Changes to a nanobody against BioD

The target is the ATP-dependent dethiobiotin synthetase BioD from Planctomycetaceae, an enzyme of biotin synthesis. Every structure and binding outcome here is a computational prediction, and none has been measured.

Target sequence: MSSDLPEGNLEVMHGLFITGTDTEVGKTHVTCEIARTLSAAGSRVGLYKPVCSGGISGGDGTIVWDDLQRLNNALPEPVPVDRICPQRFVAPLAPPVAAREEGRTIDEQLLRTGIHGWDDAADVLLVEGVGGLLCPLTDRETVADLAVDFGFPLLIVSPQRLGTINHTLMTVEVARSRGLHVAGIVMNHVVPPADDSVASNAAEIASRAGVPVIAELPYHPSLGLPGSDPDVKIDWWKVIRATADTEGAVDSND

Starting nanobody: QVQLVESGGGLVQTGDSLRLSCAASGRTFSDFTMGWFRQAPGKERELVAAISRRGRNTYYADFAKGRFTISRDNAKNMLYLRMSSLKPEDTAVYYCAARYGYALRLRPEYIHYWGQGTQVTVSS

In silico complex, binder last:
Amino acid sequence: MSSDLPEGNLEVMHGLFITGTDTEVGKTHVTCEIARTLSAAGSRVGLYKPVCSGGISGGDGTIVWDDLQRLNNALPEPVPVDRICPQRFVAPLAPPVAAREEGRTIDEQLLRTGIHGWDDAADVLLVEGVGGLLCPLTDRETVADLAVDFGFPLLIVSPQRLGTINHTLMTVEVARSRGLHVAGIVMNHVVPPADDSVASNAAEIASRAGVPVIAELPYHPSLGLPGSDPDVKIDWWKVIRATADTEGAVDSND
Amino acid sequence: QVQLVESGGGLVQTGDSLRLSCAASGRTFSDFTMGWFRQAPGKERELVAAISRRGRNTYYADFAKGRFTISRDNAKNMLYLRMSSLKPEDTAVYYCAARYGYALRLRPEYIHYWGQGTQVTVSS
């Protein structure tokens, strides 16, 4: 707090923007774990995925979005799917490409306003990105542009596999170039651990990037989705409320 | 699609008060975090104050704290800046600004919609 009394009420909508180094790195799993942990601690959690592509045809002409089902299941009570993700495409392609394949266009305003349904229902918002930070969202914008607009701290999900150091450092560099605050990294086992490079990835990333590796999540083959791990007690509110120690850092006080 | 029109500027003396208004056209005014920026001749545009979508949270630049009050009326699609104890260094064009998202420390490069500006001149 500055030496002057703050003007106005500093009660803000808190949030976390979950991105990955790529598609299929476990963003949905990590988002669900965070949501369950915050809910178990008594917080009302809102989940928002600005756009989803890659729906699967169910019988009877219905479309199933696996990630959205998993996100909804992480909430104490289910919500209409449009509350989580109002903009969806069937084709398993980058959103603007999927939209074109379906004869549609991306609604840029809806990317940003679809989250507002949570305003009175949530103490904290978890926004799950699509692919990595430079994944196209529209003909002109990437996930990074949307992350800047929301202004939440960024959490990077990195897979425990060969090459992850390079991809994670590239993601951190992009985030910093856009003025995003990287609150931390979560390393996630997307396959059974099979090589020795996995053991050193977290330390190497933390040292080079200067960003904490907050958690390393194990692989759980029997579920296809990791369950809650009672031994991993992350204070996610501390992560969400952290501000950068550097001058000019983005402030989450809204 | 969103148009912002400022009013209330003018010539005043040191110590005077002035209220700026910004009328937004469109029913989506409540979708935006709103702010006031100012630009003095030869200087970069700087944030004066910002206010959250529902008006519950505000941010003020250090020079504005204690002298300026930002407010909004979502029913009327209006943004306001009440300025008191005006000084010659407050002389600038004042701009209404709107952006999506929750951040209150607004930066000019991330503003989605700008007004045309209204001149405030404070004589010594």

Residues are numbered sequentially along each chain, without an antibody numbering scheme. The starting binder sits mainly against two helical stretches of the target, one around R112 to H116 and one around V148 to F150. Its CDR3 supplies R99, Y100, Y102, Y110 and H112 to the interface. From CDR2, R53 and R54 form salt bridges with the target's D119 and D120, while D31 in CDR1 rests on the target's T113.

The first trial is Y100R, at a CDR3 tyrosine that packs against the target's Q109, R112 and T113. Introducing Y100R into the binder sharply lowers its predicted affinity. No reliable pose emerges, so there are no new contacts to read. The change removes a flat ring and brings a positive charge near the target's R112, and either could be costly.

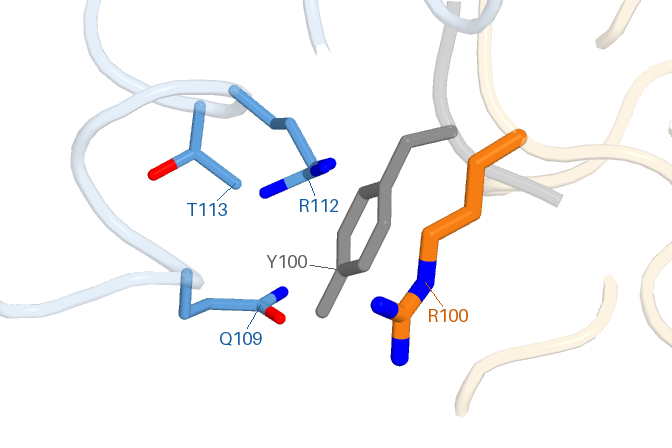
Y100R with the target's Q109, R112 and T113, showing the old side chain in gray, the new one in orange and target residues in blue. These views use one predicted model apiece and draw its polar contacts as dashes; the discussion ignores those that don't recur across predictions.

Trial 2 combines Y102D, L104R and Y110K, all in CDR3. The binder's Y102 lies among the target's M13, I115, L125 and F152 and hydrogen bonds to D119. L104 has no steady contact, while Y110 packs on the target's V148 and hydrogen bonds to the backbone of R178. With these changes in place, predicted binding is far weaker than for the starting design, and the binder's placement is uncertain. Putting a carboxylate in a hydrophobic pocket is a plausible cause, but the three changes cannot be separated.

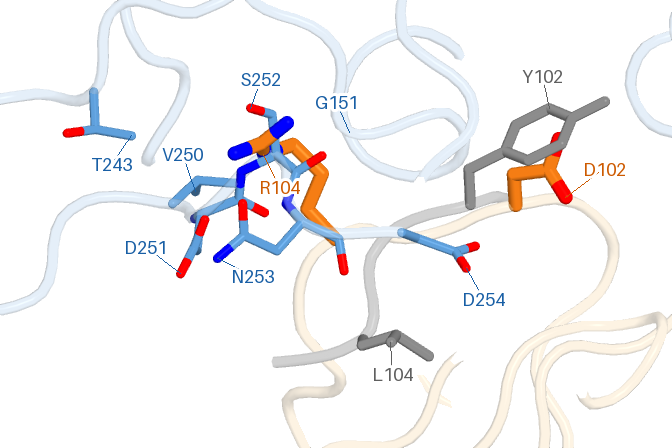
Y102D and L104R laid onto the earlier design's pose, with target residues including G151, T243, V250 and D251.

Trial 3 is G101V, at a CDR3 glycine that just grazes the target's D149 and F150. Assuming the binder acquires G101V, the complex is expected to be much less stable. The model finds no convincing pose. A branched side chain may not fit so close to the target, or the loop may need a backbone shape that glycine adopts more easily.

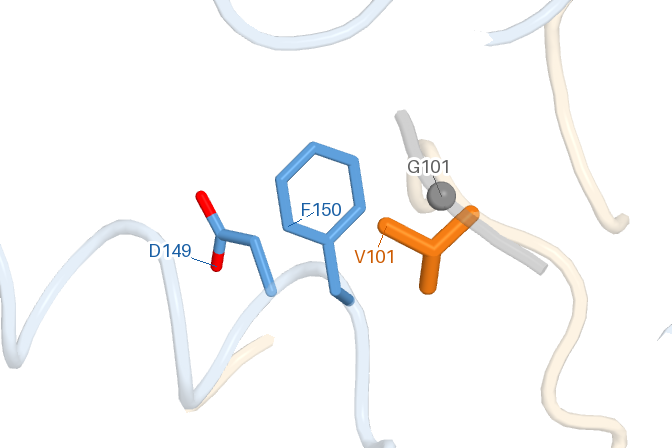
G101V beside the target's D149 and F150.

In trial 4 the binder is modified through F29L, at a CDR1 residue with no steady target contact. Its predicted affinity rises. L29 makes no steady contact either, but the pose shifts and the binder's Y100 leaves the target's Q109. The contacts do not explain the gain, which may come from how CDR1 settles. F29L is carried forward.

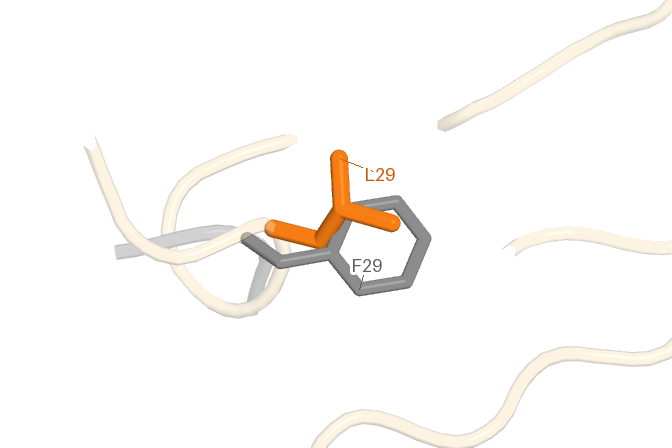
F29L, with no target residue close enough to be drawn.

Trial 5 is Y100D, where the tyrosine now packs on the target's R112 and T113. Introducing Y100D greatly lowers predicted affinity relative to the best design so far, and leaves no trustworthy pose. An aspartate might seem a natural partner for R112, yet both charges fare badly here. This suggests that losing the tyrosine matters more than the sign of the charge.

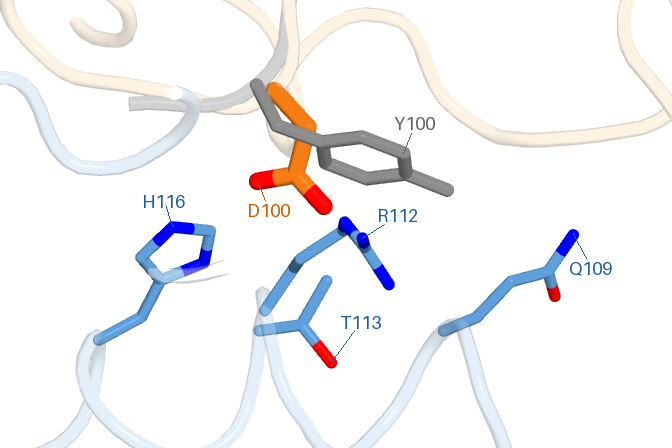
Y100D laid onto the earlier design's pose, with the target's Q109, R112, T113 and H116.

Trial 6 is R99N, at a CDR3 arginine that hydrogen bonds to the backbone of the target's V148 and D149. With R99N in place, modelled binding is weaker than for the best design so far. N99 only brushes D149, and the binder's Y100 regains Q109 in a shifted pose. Asparagine can also donate hydrogen bonds, but it is probably too short to reach the backbone carbonyls.

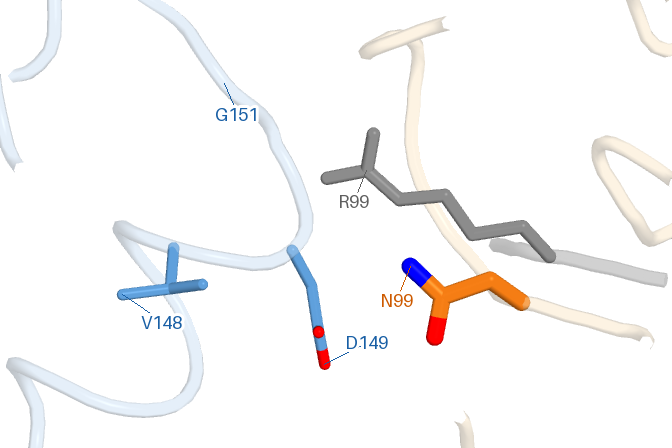
R99N with the target's V148, D149 and G151.

Trial 7 is Y110I, replacing the tyrosine that packs on the target's V148 and hydrogen bonds to the backbone of R178. Assuming the binder acquires Y110I, the complex is predicted to be less stable. The pose moves, and I110 holds no steady contact. Isoleucine is shorter and its side chain cannot hydrogen bond, so this site seems to ask for reach and a polar tip.

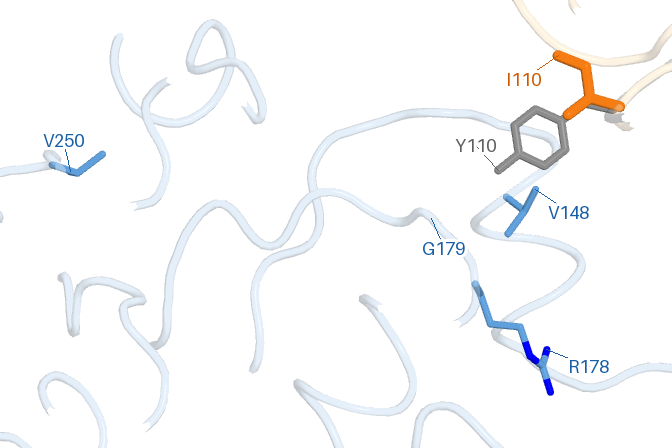
Y110I with the target's V148, R178, G179 and V250.

Trial 8 modifies the binder through D31T, Y59W and Y102G. D31 rests on the target's T113, Y59 in CDR2 lightly touches the target's L5, and Y102 fills the hydrophobic pocket while bonding to D119. Predicted affinity falls steeply, and no dependable pose is found. Glycine would leave the pocket empty, which is the likeliest explanation, although the other two changes may contribute.

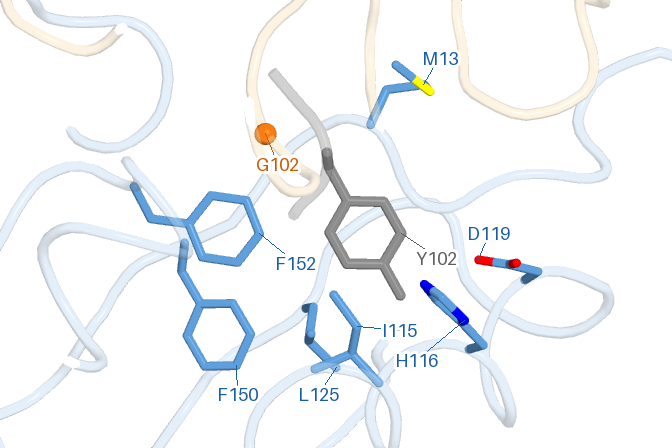
Y102G with the target's M13, I115, H116, D119, L125, F150 and F152.

Trial 9 brings together Y102F, R105T and Y110R in CDR3. Y102 occupies the pocket and bonds to the target's D119, R105 packs and forms a salt bridge with the target's D251, and Y110 contacts V148 and the R178 backbone. Introducing these changes raises the binder's predicted affinity.

In the shifted pose, F102 gives up the D119 hydrogen bond but keeps the pocket contacts and adds the target's H116. T105 hydrogen bonds to the backbone of the target's E247, G248 and A249 and packs on G248. R110 packs on V148 and forms a salt bridge with E247, which the binder's R99, A103 and R107 now also contact. The pocket evidently can do without the tyrosine hydroxyl, and the new hold near the target's C terminus may help. No single change can be credited, and all three are carried forward.

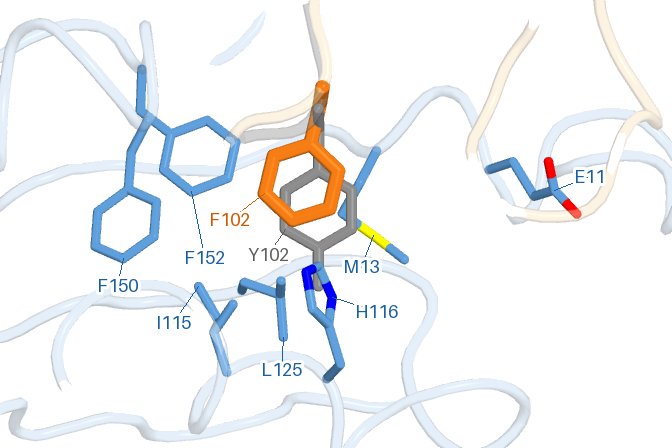
Y102F with the target's E11, M13, I115, H116, L125, F150 and F152.

Trial 10 is R53Y, at a CDR2 arginine that packs on and hydrogen bonds to the target's H116 and forms a salt bridge with D119. With R53Y in place, computed binding is far weaker than for the best design so far. Y53 still packs on both residues and hydrogen bonds to D119. As the pose shifts, the binder's D31 backbone bonds to H116, while T105 and R107 lose contact with the target's E247. A neutral hydrogen bond is probably a poor substitute for the charge pair at D119.

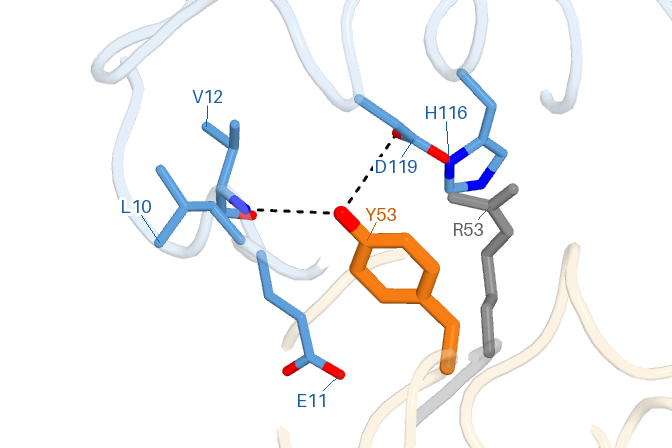
R53Y with the target's L10, E11, V12, H116 and D119.

Trial 11 is D31E, at the CDR1 aspartate resting on the target's T113. Assuming the binder acquires D31E, the complex is expected to be about as stable as before. E31 makes the same contact, though the pose shifts and the binder's A103 and T105 let go of the target's E247. The position appears to tolerate a longer acid, and those E247 contacts may count for little. D31 stays.

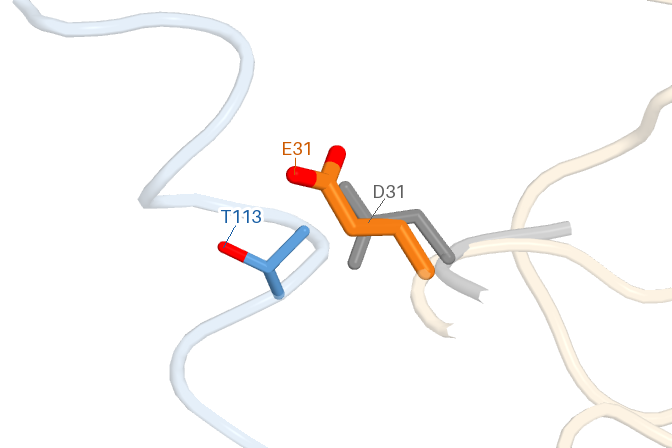
D31E beside the target's T113.

In trial 12 the binder is modified through A103P, at a CDR3 alanine that packs on the target's E247. Its predicted affinity rises. P103 packs on the target's G151 instead, and in the adjusted pose the binder's F102 adds a contact with F150, while R99 loses its salt bridge to E247. Proline restricts the backbone and may hold the neighboring phenylalanine more snugly in its pocket. A103P is carried forward.

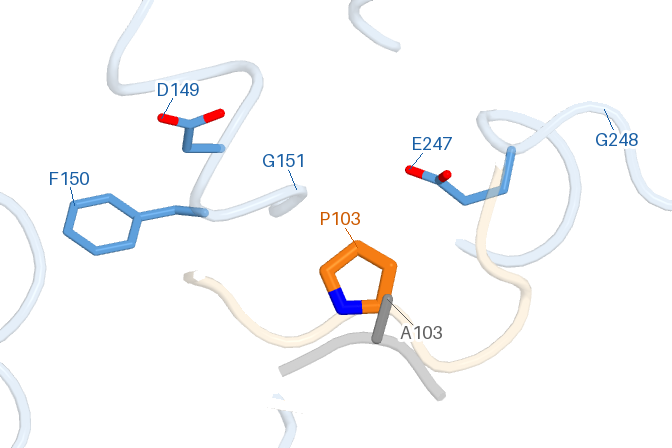
A103P with the target's D149, F150, G151, E247 and G248.

Trial 13 is G101R, at the glycine that lightly touches the target's D149 and F150. Introducing G101R sharply lowers predicted affinity, and the binder has no well-defined pose. Although arginine could in principle pair with D149, it fares as poorly as valine did. Both results fit a position with little room or a need for glycine's backbone freedom.

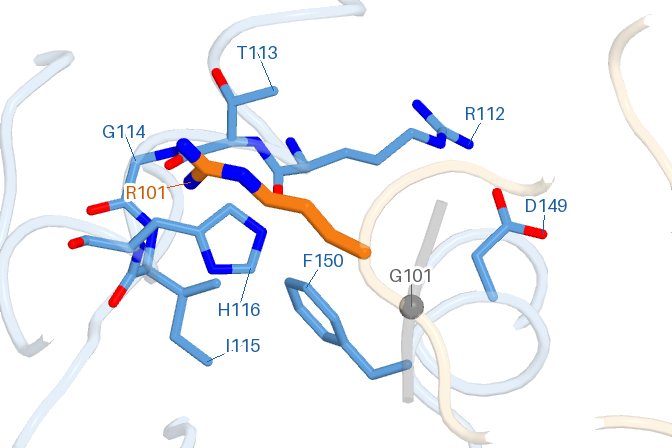
G101R laid onto the earlier design's pose, with the target's R112 through H116, D149 and F150.

Trial 14 is Y100L, again replacing the tyrosine on the target's R112 and T113. With Y100L in place, modelled binding is much weaker than for the best design so far. L100 packs on Q109 and R112 but misses T113. The pose shifts, costing the binder's R54 its packing on D119 and R99 its hydrogen bond to the V148 backbone. Hydrophobic bulk alone does not seem to replace the tyrosine.

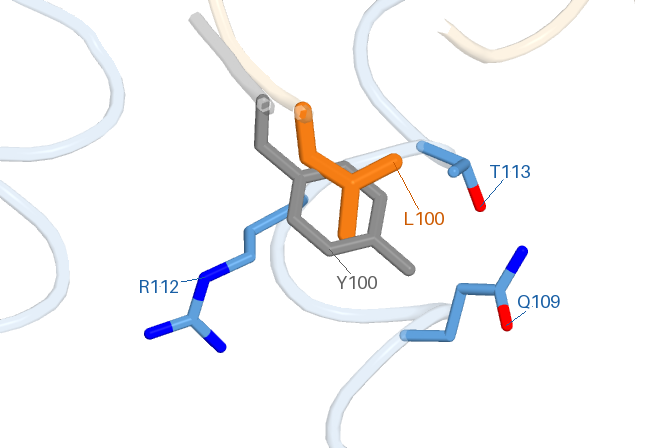
Y100L with the target's Q109, R112 and T113.

Trial 15 is Y100F, which removes only the hydroxyl from that tyrosine on R112 and T113. Assuming the binder acquires Y100F, the complex is predicted to be far less stable. F100 keeps both contacts and adds Q109. The pose shifts so that the binder's A50 and N57 meet the target's L10, while P103 leaves G151. The hydroxyl appears to matter, but it has no identified hydrogen bond, and the contacts do not account for so large a loss.

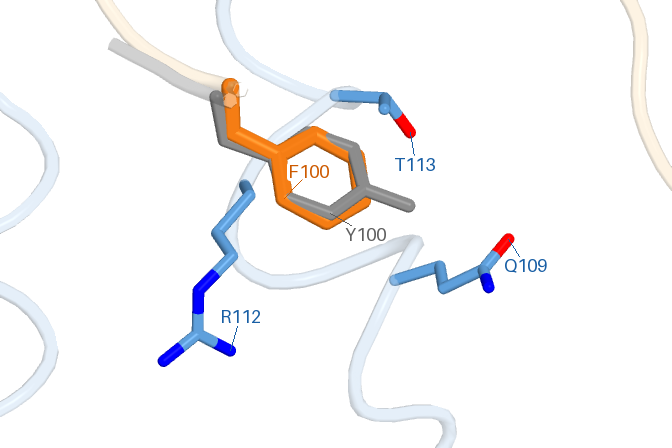
Y100F with the target's Q109, R112 and T113.

The best design overall is the one from trial 12, carrying F29L, Y102F, A103P, R105T and Y110R. It is predicted to bind far better than the starting design, and its interface is modelled with confidence.

Final nanobody: QVQLVESGGGLVQTGDSLRLSCAASGRTLSDFTMGWFRQAPGKERELVAAISRRGRNTYYADFAKGRFTISRDNAKNMLYLRMSSLKPEDTAVYYCAARYGFPLTLRPERIHYWGQGTQVTVSS

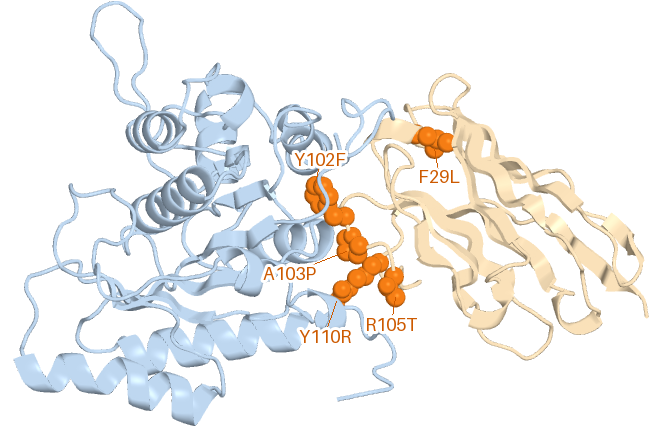
The whole final complex, with the target in pale blue, the binder in pale orange and the side chains that differ from the start as orange spheres.

Against this target, the predictions favor an aromatic ring at binder position 102, where phenylalanine sits among the target's M13, I115, H116, L125, F150 and F152. They favor tyrosine specifically at 100, against R112 and T113, with glycine at 101 and proline at 103 beside the target's G151.

Around this core, the predictions favor long side chains that donate hydrogen bonds. The binder's R99 reaches the backbone of V148 and D149, and R53 engages H116 and D119. Position 110 takes tyrosine or arginine, and in the final model R110 packs on V148 and bonds to the R178 backbone. The binder's R54 pairs with D120, H112 bonds to D149 and CDR2 contacts E11, though no trial tests these directly. Leucine at 29 is favored without touching the target, and either acid serves at 31. T105 comes as part of a favorable group, but its contacts near E247 are not among those of the final interface.

The changes to avoid, by these predictions, are replacing Y100, even with phenylalanine, adding bulk at 101, shortening the side chains at 99 or 110, and removing the charge at 53. Aspartate or glycine at 102 also looks unfavorable, although each is tried only alongside other changes.